Side-chain requirements for a minibinder against a NUMOD4 domain-containing protein

The site on the target, a NUMOD4 domain-containing protein from the Terrabacteria group, posed a problem of mixed chemistry. Much of it lay in loops, where backbone groups, an arginine and a threonine sat close to tyrosine and proline rings. A binder had to cover the nonpolar surfaces while finding partners for any polar groups that it shut off from water.

The target sequence was: MIETVWKRIKGCEGQVFKQIRGGEFTYKVKGNSIELSRTNYSISKNTFKEALKYVPLENTVPVQHLPAPSYLFAILMDKRIRQNDW

The starting design, a 77-residue minibinder, was: NFPFFFPNYEGLRMLRRILAELERQLAELERQINALAKQGTEEAEKRQPELYKEFNAVLDRIAEYQDMIDETEAALQ

Here is the predicted structure of the unmutated complex.
């Protein structure tokens, strides 16, 4: 699952995503991580792999033990990434 | 919420200074989280949830201040 989802994440590099509270962001792919436009933090592929255990998400609560839950939610629940698989 | 919003360049500089401090706090918390992950002890595992909570709270503040900066920049156009 993660390899398919990671390909989708890489394919959306530079596209606009919306956080749950309405803020917009993009990301750049750097190796096995993405660099967020709104902060100096990069989310690793492994963090997405762990977050995928909890999809579908109604909110960020199930992923609060992971870094950047708001960004994980925004990306994994976007139609371009989820593609009806969850 | 903007009860005392004053769109001027001094306010913008203040917001940017706060954002820079939040980014420093985020980097420090990231270092602490990475150090705990390498330890692999039961004590380290008990502390990680608290550090992630703090880290994620700082990230949320960064997003809030970035929103305020974006609004201030738009108002000054």
């Amino acid at each position: 699952m993660i390899e398919t989802v990671w390909k989708r994440i890489k394919g959306c590099e530079g596209q606009v995503f919306k956080q749950i509270r309405g803020g917009e962001f993009t990301y750049k792919v750097k190796g096995n991580s993405i660099e967020l436009s709104r902060t100096n933090y990069s989310i690793s592929k492994n963090t997405f792999k762990e977050a995928l255990k909890y999809v579908p998400l109604e909110n960020t609560v199930p992923v609060q033990h992971l870094p950047a839950p708001s960004y994980l939610f925004a990306i994994l629940m976007d139609k371009r990434i989820r593609q009806n698989d969850w | 919420n903007f009860p005392f919003f004053f769109p001027n360049y001094e306010g913008l500089r203040m917001l940017r200074r706060i954002l820079a401090e939040l980014e420093r706090q985020l980097a420090e918390l990231e270092r602490q989280i990475n150090a705990l992950a390498k330890q692999g002890t039961e004590e380290a595992e008990k502390r990680q949830p608290e550090l992630y909570k703090e880290f994620n709270a700082v990230l949320d503040r960064i997003a809030e201040y970035q929103d305020m900066i974006d609004e201030t920049e738009a108002a000054l156009q």

All structures and binding outcomes described here were computed, and none was measured.

In the first helix of the starting binder, E23 hydrogen-bonded to target T39 and the backbone of N40, and E30 lay against target Y41. In the second helix, Y52 and F55 met target P67, with F55 also reaching Y41, and L59 rested on target T39 and A68. Binder N56 hydrogen-bonded to the target backbone at Q64, L66 and A68. Target R38 was surrounded by binder groups: the backbone of A63, the side chain of Q66, and salt bridges from D67 and D70. Each mutant was made from the best design so far and compared with it.

The substitution E30->F made predicted binding much weaker. Glutamate had lain against target Y41, whereas the mutant could not be placed on the target with confidence. Although two aromatic rings can pair well, a rigid phenyl group may have fitted this space less readily than a flexible glutamate.

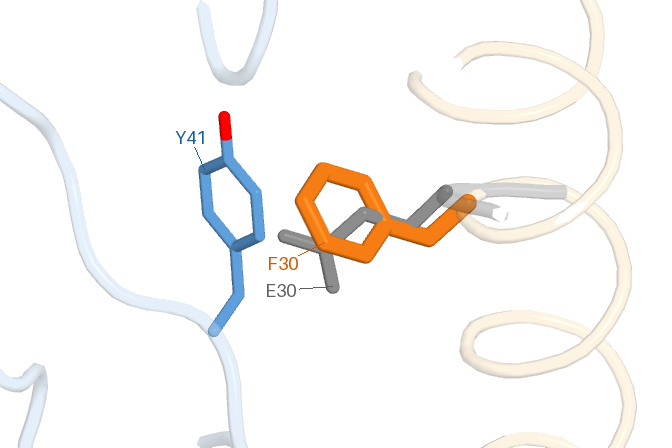
Binder E30->F beside target Y41, with the old side chain in gray, the new one in orange and the target in blue. Here and below, any dashes link polar atoms that lie close in one sampled model; a bond that most other predictions lack is treated as absent in the text.

The mutant E10->D + L26->Q + A63->V was a far poorer predicted binder and had no reliable bound structure. In the binder, loop residue E10 had made no lasting contact, L26 had grazed target T39 and Y41, and the A63 backbone had hydrogen-bonded to target R38. A branched valine might have crowded that arginine, but its effect was not separated from the other two.

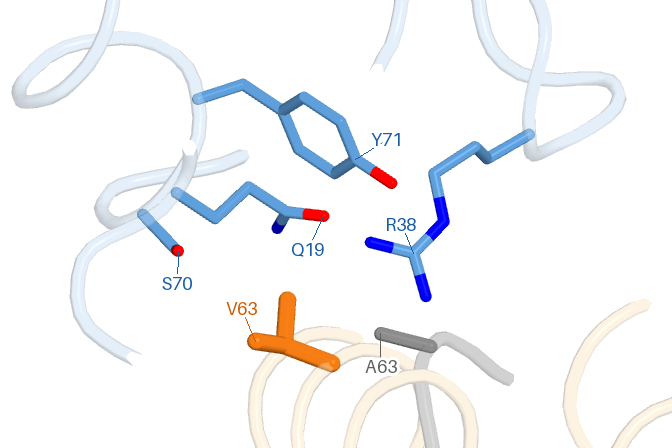
Binder A63->V with target Q19, R38, S70 and Y71.

Combining E23->N + E30->Y + L59->Q was predicted to weaken binding greatly, leaving the binder's position uncertain. Asparagine may have been too short for the hydrogen bonds to target T39 and N40, and tyrosine added bulk next to target Y41. Glutamine put a polar amide where leucine had covered target T39 and A68. Any of these could have contributed.

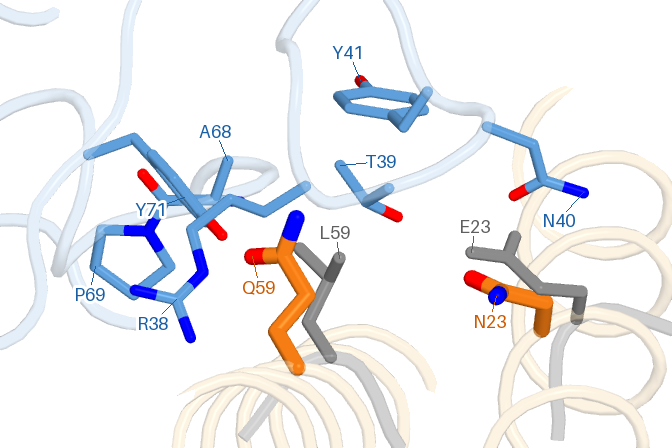
Binder L59->Q and E23->N with target residues including T39, N40, Y41 and A68.

With E21->S, predicted binding was essentially unchanged. Neither side chain at this first-helix position held a contact with the target, so the lost charge apparently mattered little. The substitution was not retained.

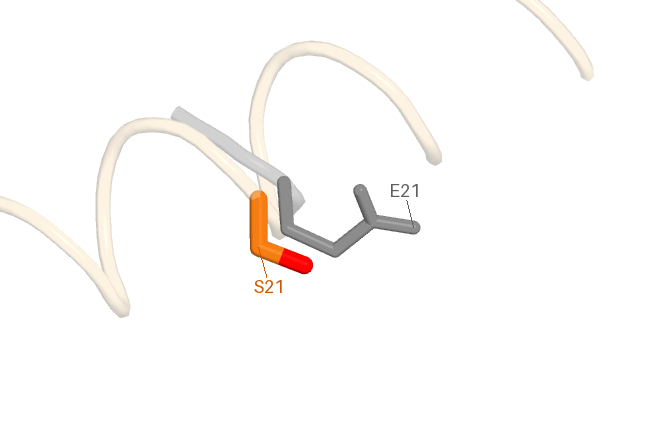
Binder E21->S, with no target residue near enough to draw.

For Y52->Q + N56->Y + E64->D, the predicted effect was strongly negative, and no dependable complex emerged. Binder Y52 had offered target P67 an aromatic face, a common partner for proline, while the small amide of binder N56 had bonded to the target's loop backbone. Losing either seemed a likelier cause than shortening binder E64, which had only brushed target R21.

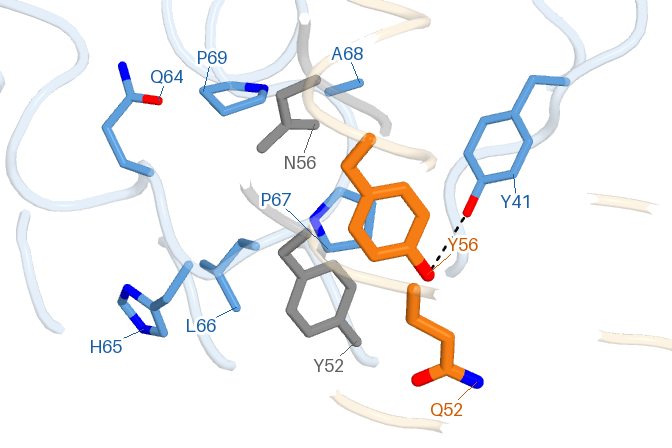
Binder N56->Y and Y52->Q with target Y41 and the stretch from Q64 to P69.

The mutant E23->Q + I62->V + A63->G was, by the model, about as likely to bind as the starting design. Binder Q23 kept a hydrogen bond to target T39 and bonded to the backbone of R38 in place of N40. Binder V62 remained marginal, G63 lost the backbone bond to target R38, and L26 settled against target T39. These gains and losses may have cancelled, and the mutant was set aside.

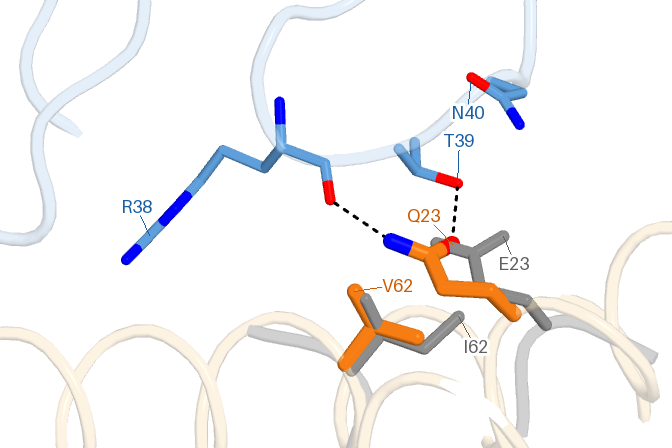
Binder E23->Q and I62->V with target R38, T39 and N40.

The pair E23->Q + D70->N had a neutral predicted effect and was not kept. Here binder Q23 only skimmed target T39, and N70 gave up the salt bridge to target R38. Other contacts shifted, with binder L59 gaining target Y41 as binder E30 lost it. Neither of the removed charges appeared essential, perhaps in part because binder D67 still paired with the arginine.

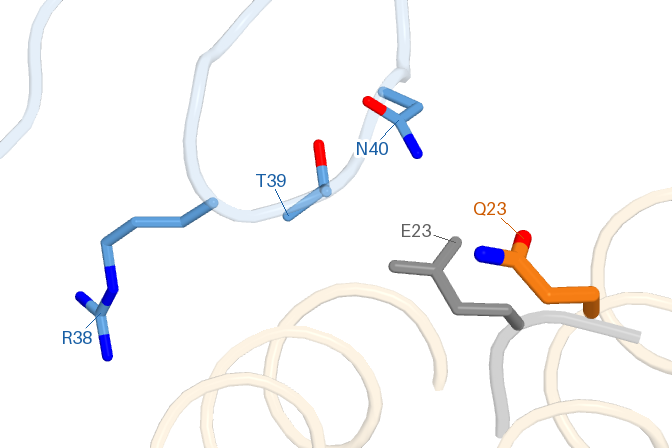
Binder E23->Q with target R38, T39 and N40.

Introducing E21->A + P49->A + K53->H left predicted binding much as it was. None of these binder positions engaged the target consistently before or after, and the starting design remained the best design so far.

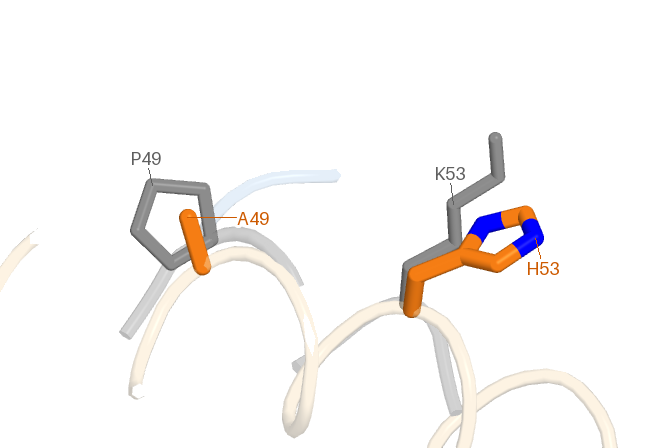
Binder K53->H and P49->A, with no target residue close enough to show.

The mutant E30->V + L59->H + Q66->D was much less likely to bind, by the model, which found no convincing placement for it. The original side chains had rested on target Y41, on T39 and A68, and on R38, respectively. A polar imidazole plausibly suited the leucine's surroundings poorly, although the shorter valine and aspartate could also have lost contact.

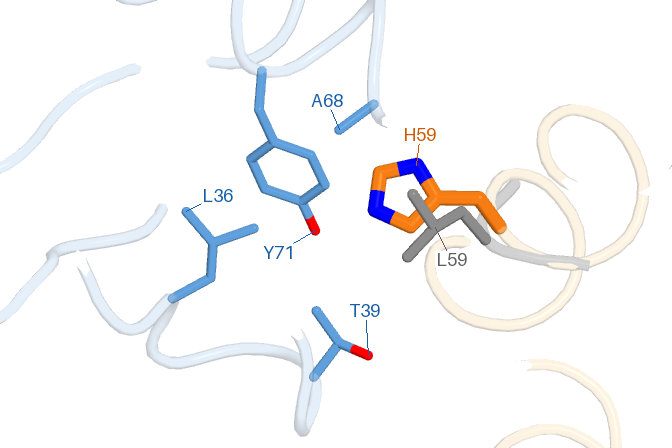
Binder L59->H laid onto the earlier design's pose, with target L36, T39, A68 and Y71.

The substitution P49->V was predicted to strengthen binding and was carried forward. Neither residue touched the target steadily, so the contacts did not explain the gain. Proline constrains a helix, but its removal alone was a doubtful explanation, since alanine here had brought no benefit as part of a triple mutant.

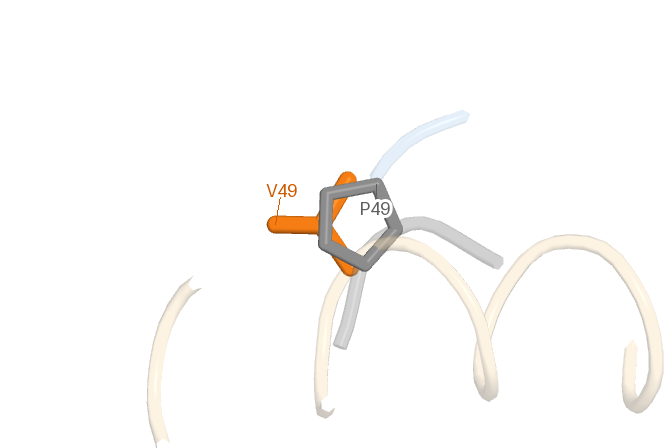
Binder P49->V, with no target residue within drawing range.

With E10->P + A57->P + A63->G, predicted binding was stronger, and this became the best design so far. Neither proline made a lasting target contact, and G63 lightly touched target R38 and Y71 where alanine had brushed Q19 and R38. The larger changes lay elsewhere: binder L59 gained target Y41, binder D60 hydrogen-bonded to target S70, and binder E64 formed a salt bridge with target R21. Binder E23 meanwhile lost its bonds to target T39 and N40. The second helix may have reseated on the target, though no single substitution could be credited.

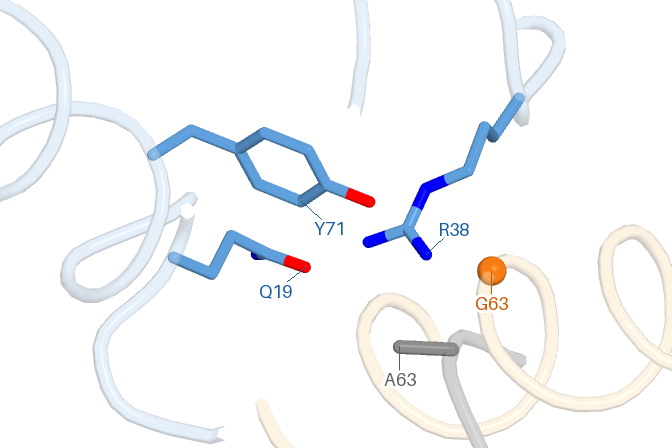
Binder A63->G with target Q19, R38 and Y71.

The mutant E21->A + L26->Q + I62->V was a better predicted binder, and all three substitutions were kept. Binder L26 had scarcely reached target Y41, whereas Q26 hydrogen-bonded to the backbone of target T39. Valine preserved isoleucine's contact with that threonine, and binder position 21 stayed out of the interface. An amide satisfying a loop backbone group was the most evident explanation, although it was not tested alone. The same glutamine had appeared in a far poorer predicted binder, suggesting that its companions or the earlier background had been responsible there.

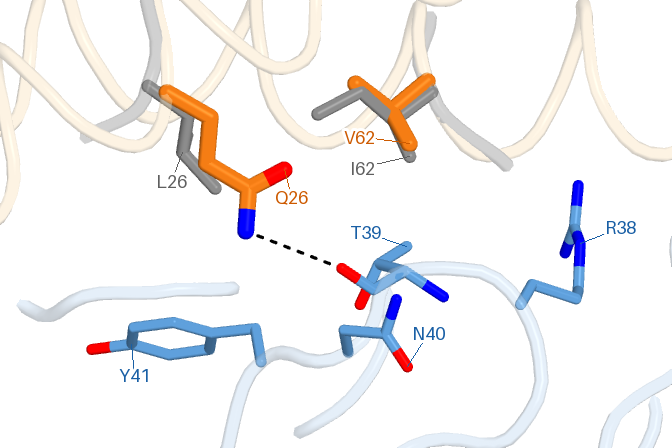
Binder I62->V and L26->Q with target R38, T39, N40 and Y41.

The predicted effect of L59->F was large and negative. By this stage the leucine sat among target T39, Y41, A68 and Y71, and with phenylalanine the model lost any trustworthy docking. Because the replacement was also nonpolar, this single substitution suggested that the pocket selected for size and shape as well as hydrophobicity.

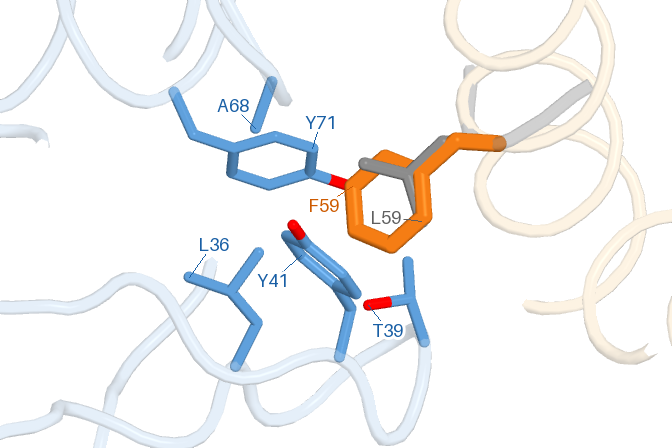
Binder L59->F laid onto the earlier design's pose, with target L36, T39, Y41, A68 and Y71.

For E23->Q + K53->G, the predicted effect was positive, and both were retained. Neither binder position had a persistent target contact before or after, leaving the gain unexplained by the interface. Q23 had featured in two neutral mutants, so any benefit from it may have depended on context.

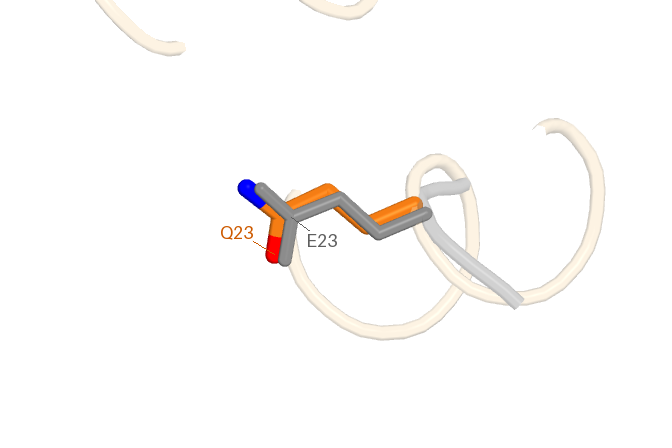
Binder E23->Q, with no target residue near enough to appear.

The pair E30->K + V62->L made predicted binding far weaker. Lysine lost the contact that glutamate had made with target Y41, and leucine only grazed target R38 and T39, where valine had fitted against T39. A new contact between binder Y52 and target H65 did not compensate. Charge reversal may have been costly, as may the loss of the beta-branched shape shared by valine and isoleucine.

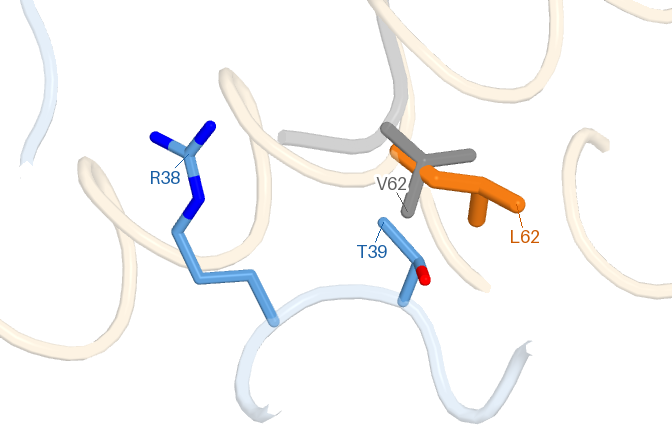
Binder V62->L with target R38 and T39.

The combination E30->R + N56->T + L59->R was predicted to weaken binding sharply and yielded no credible bound arrangement. Binder E30 had contacted target Y41, N56 had bonded to the backbone of target L66 and A68, and L59 had filled the pocket between target T39, Y41, A68 and Y71. Threonine probably could not reproduce the amide's bonds, and burying arginine would be expensive, but the individual costs were unresolved.

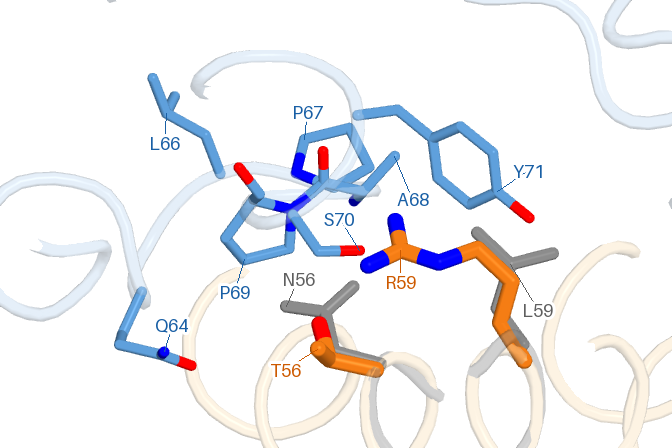
Binder L59->R and N56->T laid onto the earlier design's pose, with target residues including L66, P67, A68 and Y71.

The best design overall carried E10->P + E21->A + E23->Q + L26->Q + P49->V + K53->G + A57->P + I62->V + A63->G. It was a far better predicted binder than the start, and its interface was modelled with confidence.

Its sequence was: NFPFFFPNYPGLRMLRRILAALQRQQAELERQINALAKQGTEEAEKRQVELYGEFNPVLDRVGEYQDMIDETEAALQ

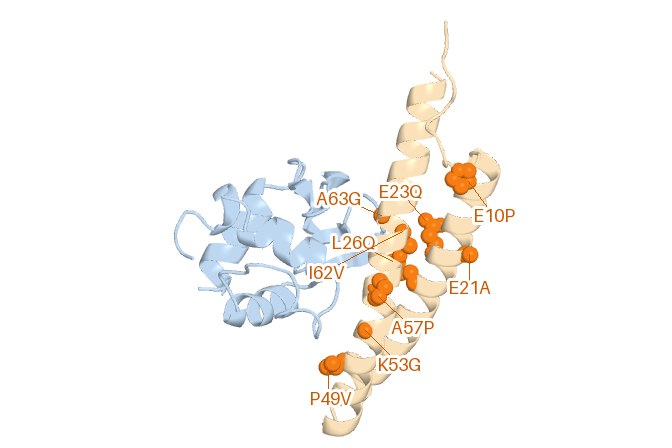
The final complex, with the target in pale blue, the binder in pale orange and side chains that differ from the start as orange spheres.

Taken together, the predictions favored a binder with leucine at position 59, fitted among target T39, Y41, A68 and Y71, and asparagine at 56, bonded to the backbone of target L66 and A68. Aromatic binder residues flanked them, Y52 on target L66 and P67 and F55 on target Y41, while binder V49 reached target H65 in the final model. The favored binder also placed glutamate at 30 against target Y41, glutamine at 26 on the backbone of target T39, and a beta-branched residue at 62 against that threonine. Binder D60 bonded to target S70, and binder Q66 and D67 held target R38, with a small residue at 63 nearby and no evident need for a second salt bridge. The predictions argued most directly against phenylalanine at binder positions 30 and 59. On the weaker evidence of combined substitutions, they also disfavored polar or charged residues at 59, positive charge at 30, and replacement of the asparagine at 56.